The target is a response regulator transcription factor from an unclassified Roseateles, and the sequence here may be just one domain of it. Its binding site is a helical surface where a nonpolar patch lies among acidic residues and a histidine, with the C-terminal stretch alongside.

Target sequence: MTHGASPFTAREGDILDAIAHGLSCREIGAALGISESTVRKHRSNMLAKVGAHNAAGLVVVARLRGWLRQPQGPPGRSSALRA

Starting nanobody (VHH) sequence: QVQLVESGGGLVQPGGSLRLSCAASGIDISIAFGGWYRQAPGKQRELVARSNPEGGTNYADSVKGRFTISRDNDKSTVYLQMNSLKPEDTAVYYCNILKYDPSRGQWIDSWGQGTQVTVSS

Folding the sequences together gives this model.
Amino acid sequence: MTHGASPFTAREGDILDAIAHGLSCREIGAALGISESTVRKHRSNMLAKVGAHNAAGLVVVARLRGWLRQPQGPPGRSSALRA
Amino acid sequence: QVQLVESGGGLVQPGGSLRLSCAASGIDISIAFGGWYRQAPGKQRELVARSNPEGGTNYADSVKGRFTISRDNDKSTVYLQMNSLKPEDTAVYYCNILKYDPSRGQWIDSWGQGTQVTVSS
């Protein structure tokens, strides 16, 4: 286990954060300036790296491992327990 | 500095309507995702609606057909039109603006402070 490091490249990290926000591959591609098919290829590789079957499973693993850098909520987090 | 100011919440009877506004400054919303989340007492925050910069939208199943997200890029404002309101819609509603900043290689993820919507007879 790597402390504070993820198995993902910098680009994969950008995509991971976007997936955690619920963005589609098309939306991610538009935001990052890359094709939708390139995003899908990255997502497929990321799923394989962690043994996840879908985006939801990938996000669960990423939250448990601390690989997400974006906050997932507004100020006042009284009911923000999701992990 | 990104700042988000929500308005339009309040008390309304079941079946009524409200229009929420989120005025954004310090960010170009034409290239950002704008969204609304809500959190009721004792419940987890949930996505209500999201508008992407290219015109697509995404809605929670519980609000489809009743709520409409829109934006006015000239006014730098994201709207949520809420029709046929139910007591179950009672919550604090939060605006979210999400934009990738290629110069920093990171996402800008900004949240408002929330506006209360109460649906009660």

Structures and outcomes alike are computed, not measured: each effect on binding is judged by scoring the interface of a predicted complex. Numbering is sequential along each chain and follows no antibody scheme. Each candidate changes the working design, the best nanobody so far.

## Candidate 1

R50 in CDR2 hydrogen-bonds to the backbone of target H21 and rests on target L23. What does R50N do?

Prediction: Computed binding goes down sharply, and no reliable pose emerges. Asparagine probably lacks the reach to replace arginine, and it also gives up a positive charge facing a partly acidic site.

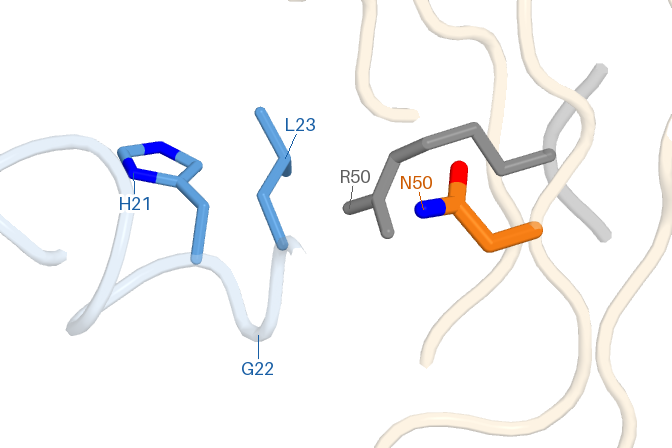
R50N near target H21, G22 and L23, with the old side chain gray, the new one orange and target residues blue. Only one of the repeated predictions is pictured each time, with dashes for its possible hydrogen bonds; only those that persist from model to model count as bonds in the text.

## Candidate 2

F33 in CDR1 lies against target L23, E27 and A31. In CDR3, Y100 hydrogen-bonds to target D14 and touches L32, while D109 hydrogen-bonds to target H21. How does F33L+Y100D+D109G fare?

Prediction: It is far inferior by the score, with an uncertain pose. Aspartate may be repelled by target D14, but the changes cannot be judged separately.

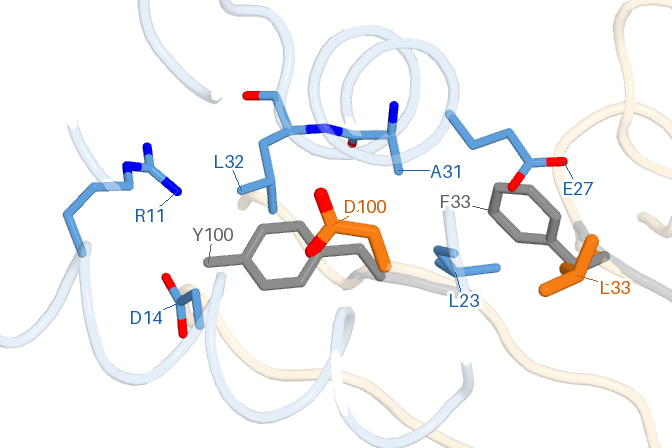
F33L and Y100D overlaid on the earlier pose, near target D14, L23, E27 and L32.

## Candidate 3

Y100 contacts target D14 and L32, whereas G105 in CDR3 only grazes target D14 and R69. What follows from Y100L+G105I?

Prediction: Predicted binding is much weaker, and the nanobody cannot be placed reliably. Leucine lacks tyrosine's ring and hydrogen-bonding hydroxyl, though the branched isoleucine could also strain the loop.

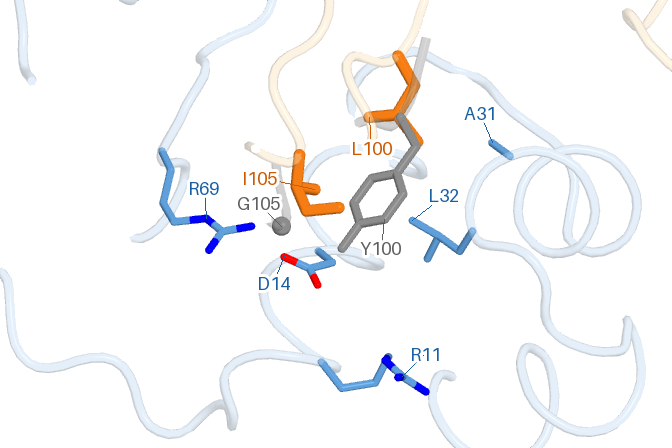
Y100L and G105I beside target D14, L32 and R69.

## Candidate 4

W107 in CDR3 covers target A18, L23 and A31 and hydrogen-bonds to the backbone of target D14. F33 shares the L23 and A31 contacts. What about F33L+W107M?

Prediction: The pair is expected to reduce affinity greatly. No dependable pose results, but smaller, nonaromatic side chains may cover this nonpolar patch poorly.

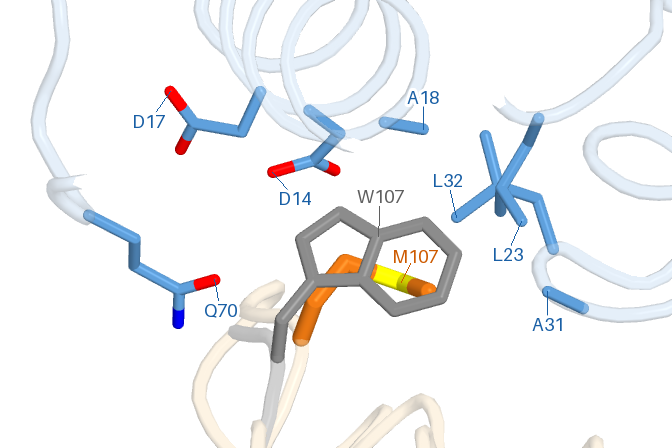
W107M among target D14, A18, L23 and A31.

## Candidate 5

D109 touches and hydrogen-bonds to target H21. What happens with D109W?

Prediction: Computed binding goes down. Tryptophan lies against target H21, Q70 and P71 and hydrogen-bonds to Q70. These contacts apparently do not make up for losing a small acidic side chain and its bond to the histidine.

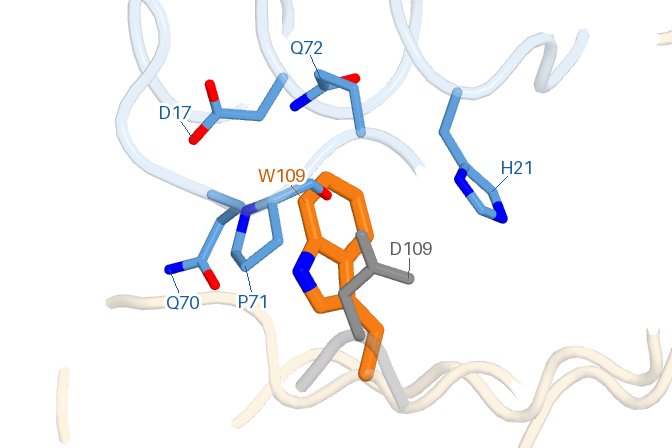
D109W beside target H21, Q70 and P71.

## Candidate 6

R50 and W107 hydrogen-bond to the target backbone at H21 and D14, respectively, and both touch target L23. How does R50M+W107R compare?

Prediction: It is far inferior by the score and has no trustworthy pose. Methionine cannot donate arginine's hydrogen bond, and a charge at binder position 107 may suit the nonpolar patch badly.

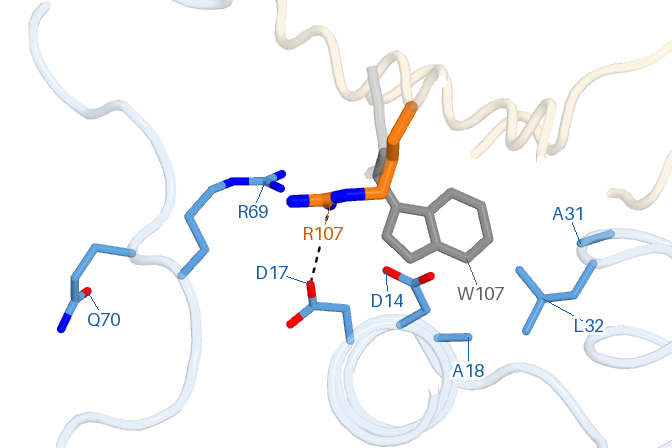
W107R near target D14, A18, A31 and L32.

## Candidate 7

F33 covers target L23, E27 and A31, G105 skims target D14 and R69, and D109 bonds to target H21. What does F33K+G105R+D109S do?

Prediction: Predicted binding is far weaker, with the pose unresolved. Adding positive charge near an acidic site seems insufficient, perhaps because aromatic packing and a hydrogen bond are given up with it.

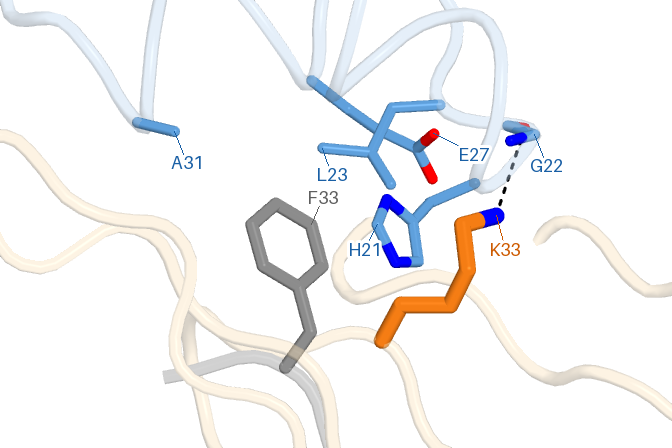
F33K facing target L23, E27 and A31.

## Candidate 8

L98 in CDR3 sits against target H21 and L23, while G105 hardly meets the target. What comes of L98S+G105D?

Prediction: Computed binding goes down steeply, leaving no reliable pose. Serine may be too small and polar here, and aspartate could repel target D14.

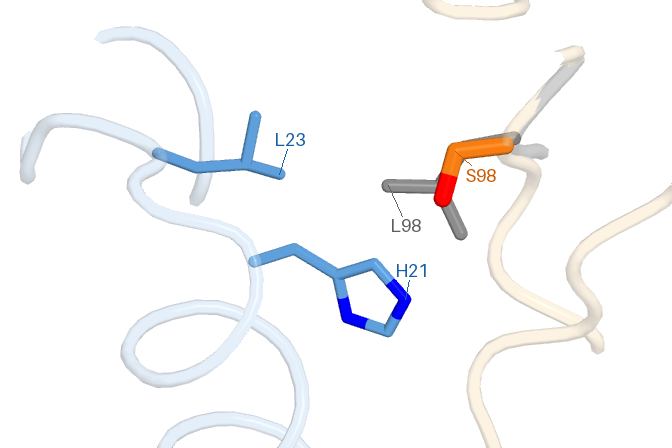
L98S overlaid on the earlier pose, beside target H21 and L23.

## Candidate 9

G105 makes only glancing contact with target D14 and R69. What does G105H do alone?

Prediction: Predicted binding is about the same, so the change is not kept. The pose shifts, and histidine hydrogen-bonds to target D14 while its backbone bonds to target R69. There appears to be room here, but new hydrogen bonds need not bring a net gain.

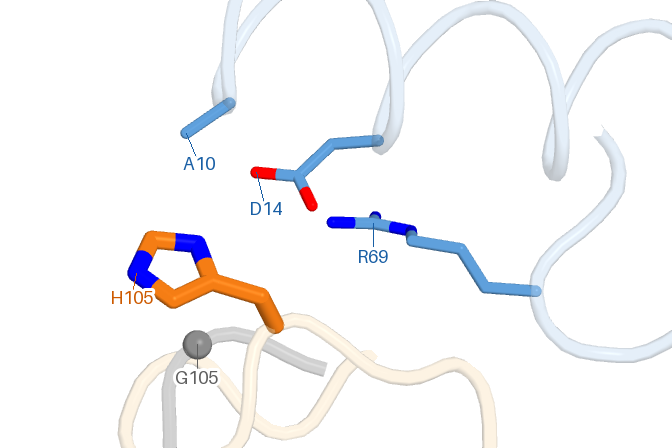
G105H near target A10, D14 and R69.

## Candidate 10

D109 offers its carboxylate to target H21. How does D109Y fare?

Prediction: It is expected to reduce affinity, and its pose is uncertain. As with tryptophan, a large aromatic group seems a poor substitute for the short acidic one.

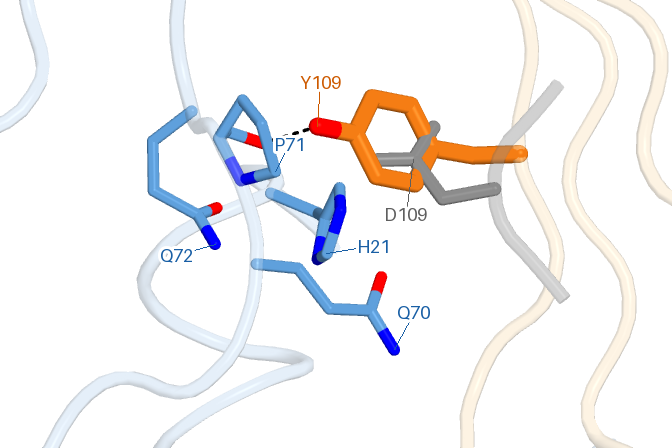
D109Y near target H21, Q70 and P71.

## Candidate 11

L98 rests on target H21 and L23. What is the effect of L98F?

Prediction: Predicted binding is stronger, and this becomes the working design. In a shifted pose, phenylalanine keeps those contacts and reaches target A18, while binder N96 gains a hydrogen bond to target H21. The ring probably fills the space better, outweighing the lost packing of binder R50 on target L23 and binder D109 on target H21.

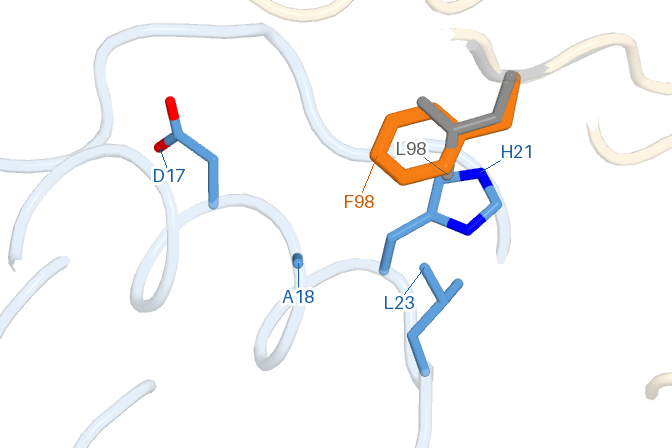
L98F among target A18, H21 and L23.

## Candidate 12

Y100 hydrogen-bonds to target D14, and D109 to target H21. What does Y100F+D109Y do?

Prediction: Computed binding goes far down. F100 still touches target D14 and L32, and Y109 meets target H21 and P71, but neither keeps its hydrogen bond. Binder N96 also loses its bond to H21, and binder F98 its contact with target A18. Packing apparently cannot replace these polar links, although the tyrosine hydroxyl's share is not isolated.

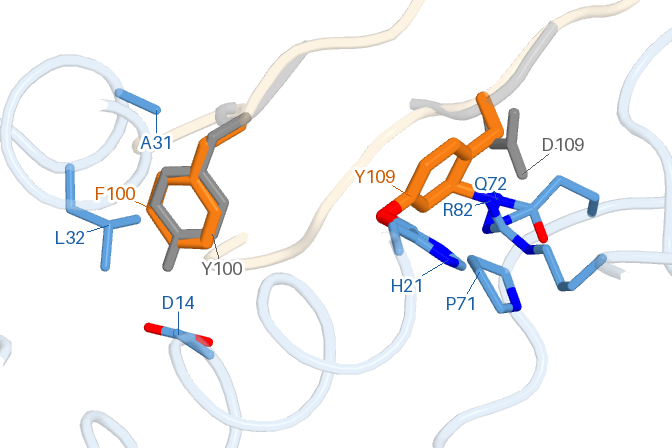
Y100F and D109Y near target D14, H21, L32 and P71, with the earlier binder overlaid on the new pose.

## Candidate 13

F98 covers target A18, H21 and L23, while Y100 and D109 bond to target D14 and H21, respectively. What about F98A+Y100T+D109N?

Prediction: The candidate is far inferior by the score, without a credible pose. Removing both rings probably strips much of the contact surface from CDR3.

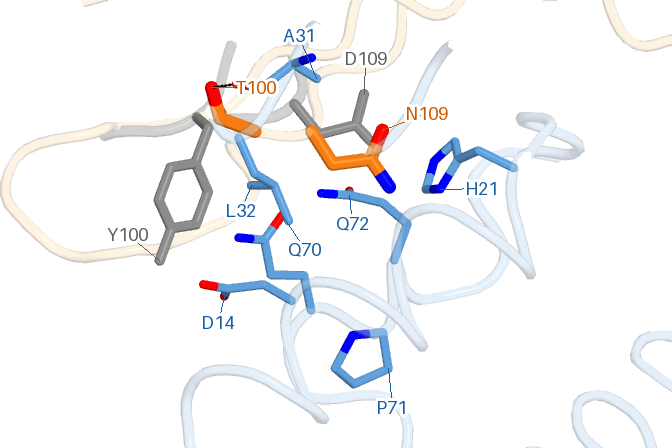
Y100T and D109N near target D14, H21 and L32.

## Candidate 14

N52 in CDR2 hydrogen-bonds to target E27. F98 touches target A18, H21 and L23, and Y100 target D14 and L32. How does N52I+F98H+Y100G compare?

Prediction: Predicted binding is much weaker, and the placement is unreliable. Lost hydrogen bonds, a more polar ring at binder position 98 and the gap left by glycine could each contribute.

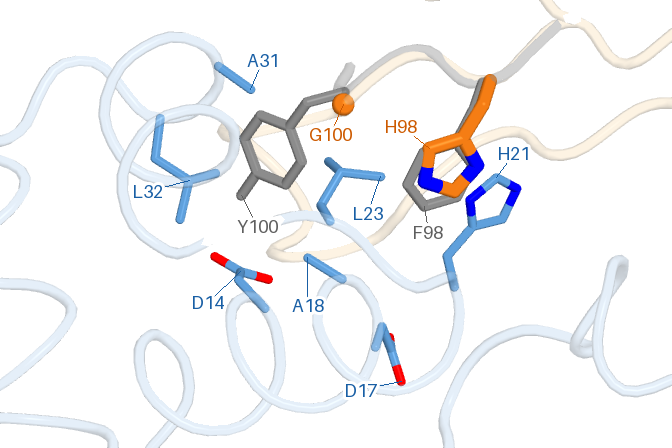
F98H and Y100G overlaid on the earlier pose, near target D14, A18, H21 and L32.

## Candidate 15

F33 contacts target L23, E27 and A31, E54 in CDR2 brushes target A30, and Q106 in CDR3 hydrogen-bonds to target Q70. What follows from F33I+E54N+Q106L?

Prediction: The set is expected to enhance affinity and joins L98F in the working design. I33 keeps the same partners, while N54 and L106 only graze theirs. Binder R50 now lies against target E27, and binder N52 and P53 against target A30, though binder W107 loses its packing on target L23. Removing a negative charge may let CDR2 settle nearer the acidic E27, but no single change can be credited.

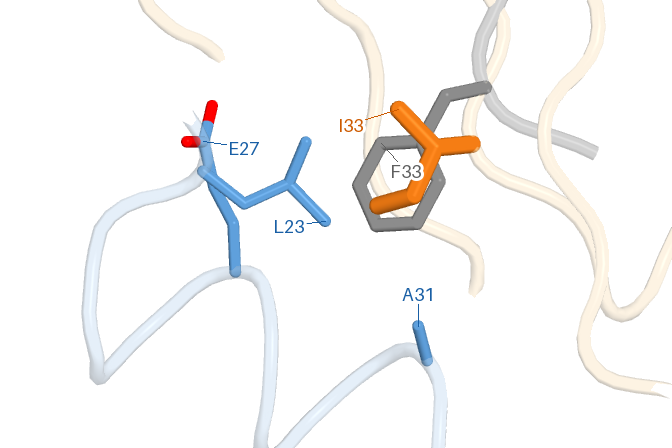
F33I against target L23, E27 and A31.

## Candidate 16

D109 now only skims target H21, P71 and G73. What does D109R do?

Prediction: Computed binding goes down sharply. Arginine hydrogen-bonds to target H21, but the pose shifts. Despite some new CDR2 contacts, binder I33 loses target A31, and binder R50 loses its bond to the target G22 backbone and its packing on E27. Greater bulk or reversed charge may unsettle the interface even from a position with little direct contact.

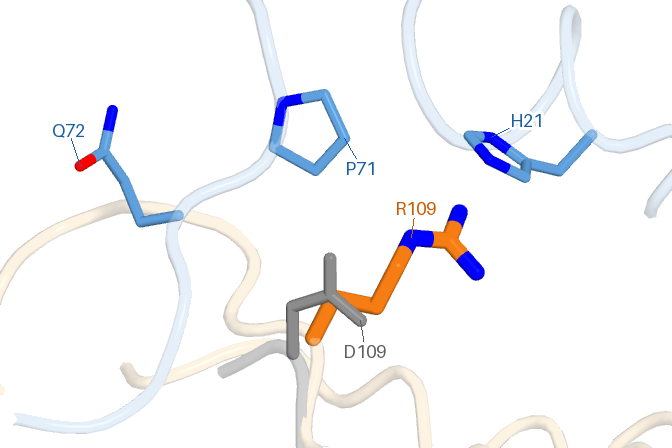
D109R near target H21, P71 and Q72, with the earlier binder overlaid on the new pose.

## Candidate 17

P53 in CDR2 rests on target A30. How does P53I fare?

Prediction: It is inferior by the score. Isoleucine meets target A31 instead, binder N52 loses its packing on A30, and the backbone of binder T57 loses a hydrogen bond to target R26. Proline's rigid ring may hold the loop in a shape that fits this helix.

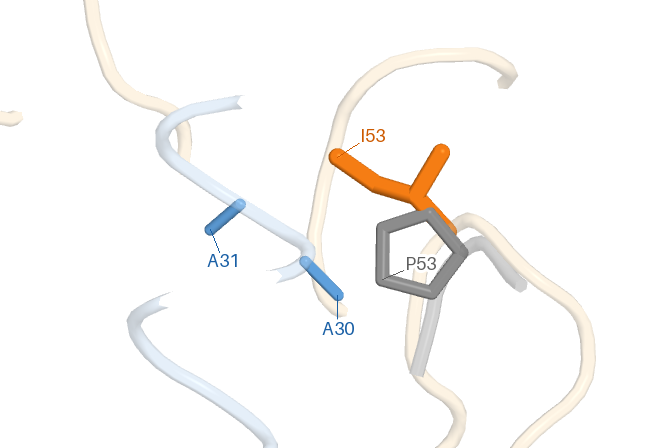
P53I beside target A30 and A31.

## Candidate 18

F98 lies across target A18, H21 and L23. What happens with F98D?

Prediction: Predicted binding is far weaker. Aspartate hydrogen-bonds to target H21 but gives up the ring's packing, and the pose shifts, rearranging the contacts of binder I33, R50 and N52. Together with the leucine comparison, this suggests that the position favors a large nonpolar side chain.

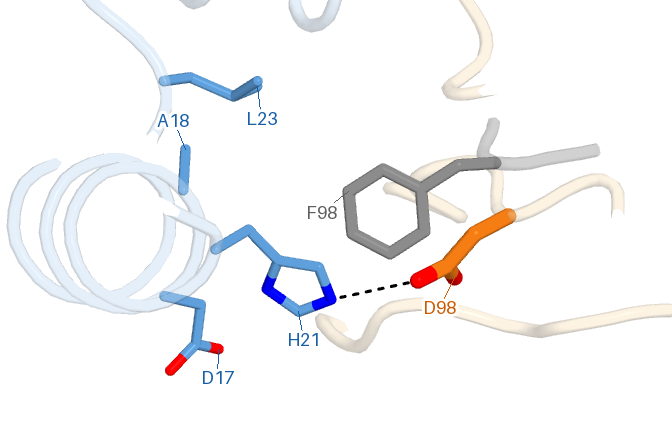
F98D among target D17, A18, H21 and L23.

## Candidate 19

N52 lies against target E27 and A30, and the backbone of G105 now hydrogen-bonds to target R69. What does N52S+G105A do?

Prediction: Computed binding goes up, and both changes are kept. The pose shifts and binder N54 settles on target A30. S52 only brushes target E27 and A30, as A105 does target D14 and R82, so their own contacts do not explain the gain.

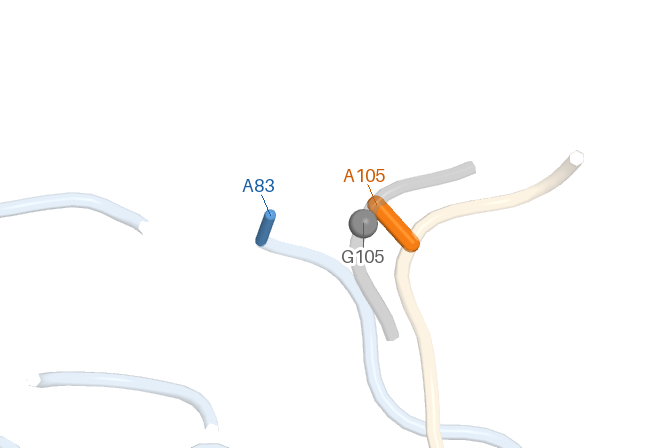
G105A with target A83.

## What the target favors

The best design overall is candidate 19, which carries F33I+N52S+E54N+L98F+G105A+Q106L. It is far superior to the starting nanobody by the score, and its interface is predicted with confidence.

Final sequence: QVQLVESGGGLVQPGGSLRLSCAASGIDISIAIGGWYRQAPGKQRELVARSSPNGGTNYADSVKGRFTISRDNDKSTVYLQMNSLKPEDTAVYYCNIFKYDPSRALWIDSWGQGTQVTVSS

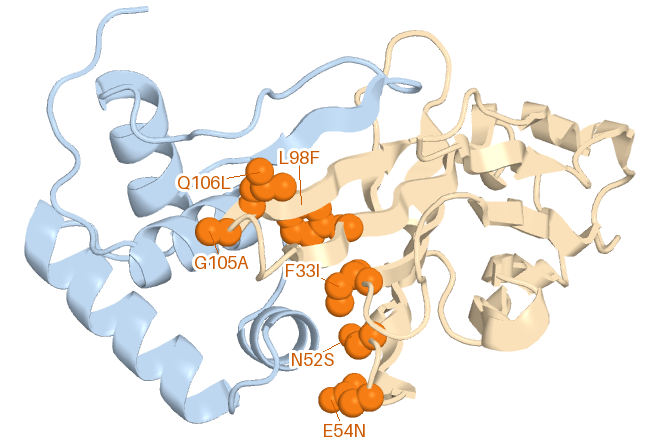
The final complex, with the target pale blue, the binder pale orange and side chains that differ from the start as orange spheres.

The predictions favor nonpolar cover over target A18, L23, A31 and L32, supplied by the binder's aromatic F98, Y100 and W107 and by isoleucine or phenylalanine at position 33. The evidence is clearest at position 98, where phenylalanine outscores both leucine and aspartate in single changes. Positions 33, 100 and 107 change only in combinations, so their needs are less certain.

Around that patch, the predictions favor well-placed polar partners. Binder Y100 and W107 hydrogen-bond to target D14, binder N96 to target H21, and binder N58 to target E27. The binder's long, positive R50 reaches the target G22 backbone and forms a salt bridge with E27, while its P53 and N54 fit against target A30. Binder position 105 tolerates histidine, and alanine alongside N52S.

The predictions argue against shortening R50 to asparagine, swapping P53 for isoleucine, trading the CDR3 rings for small or charged side chains, and putting a bulky residue in place of D109. An added hydrogen bond alone does not ensure stronger predicted binding, especially when it comes at the expense of nonpolar packing.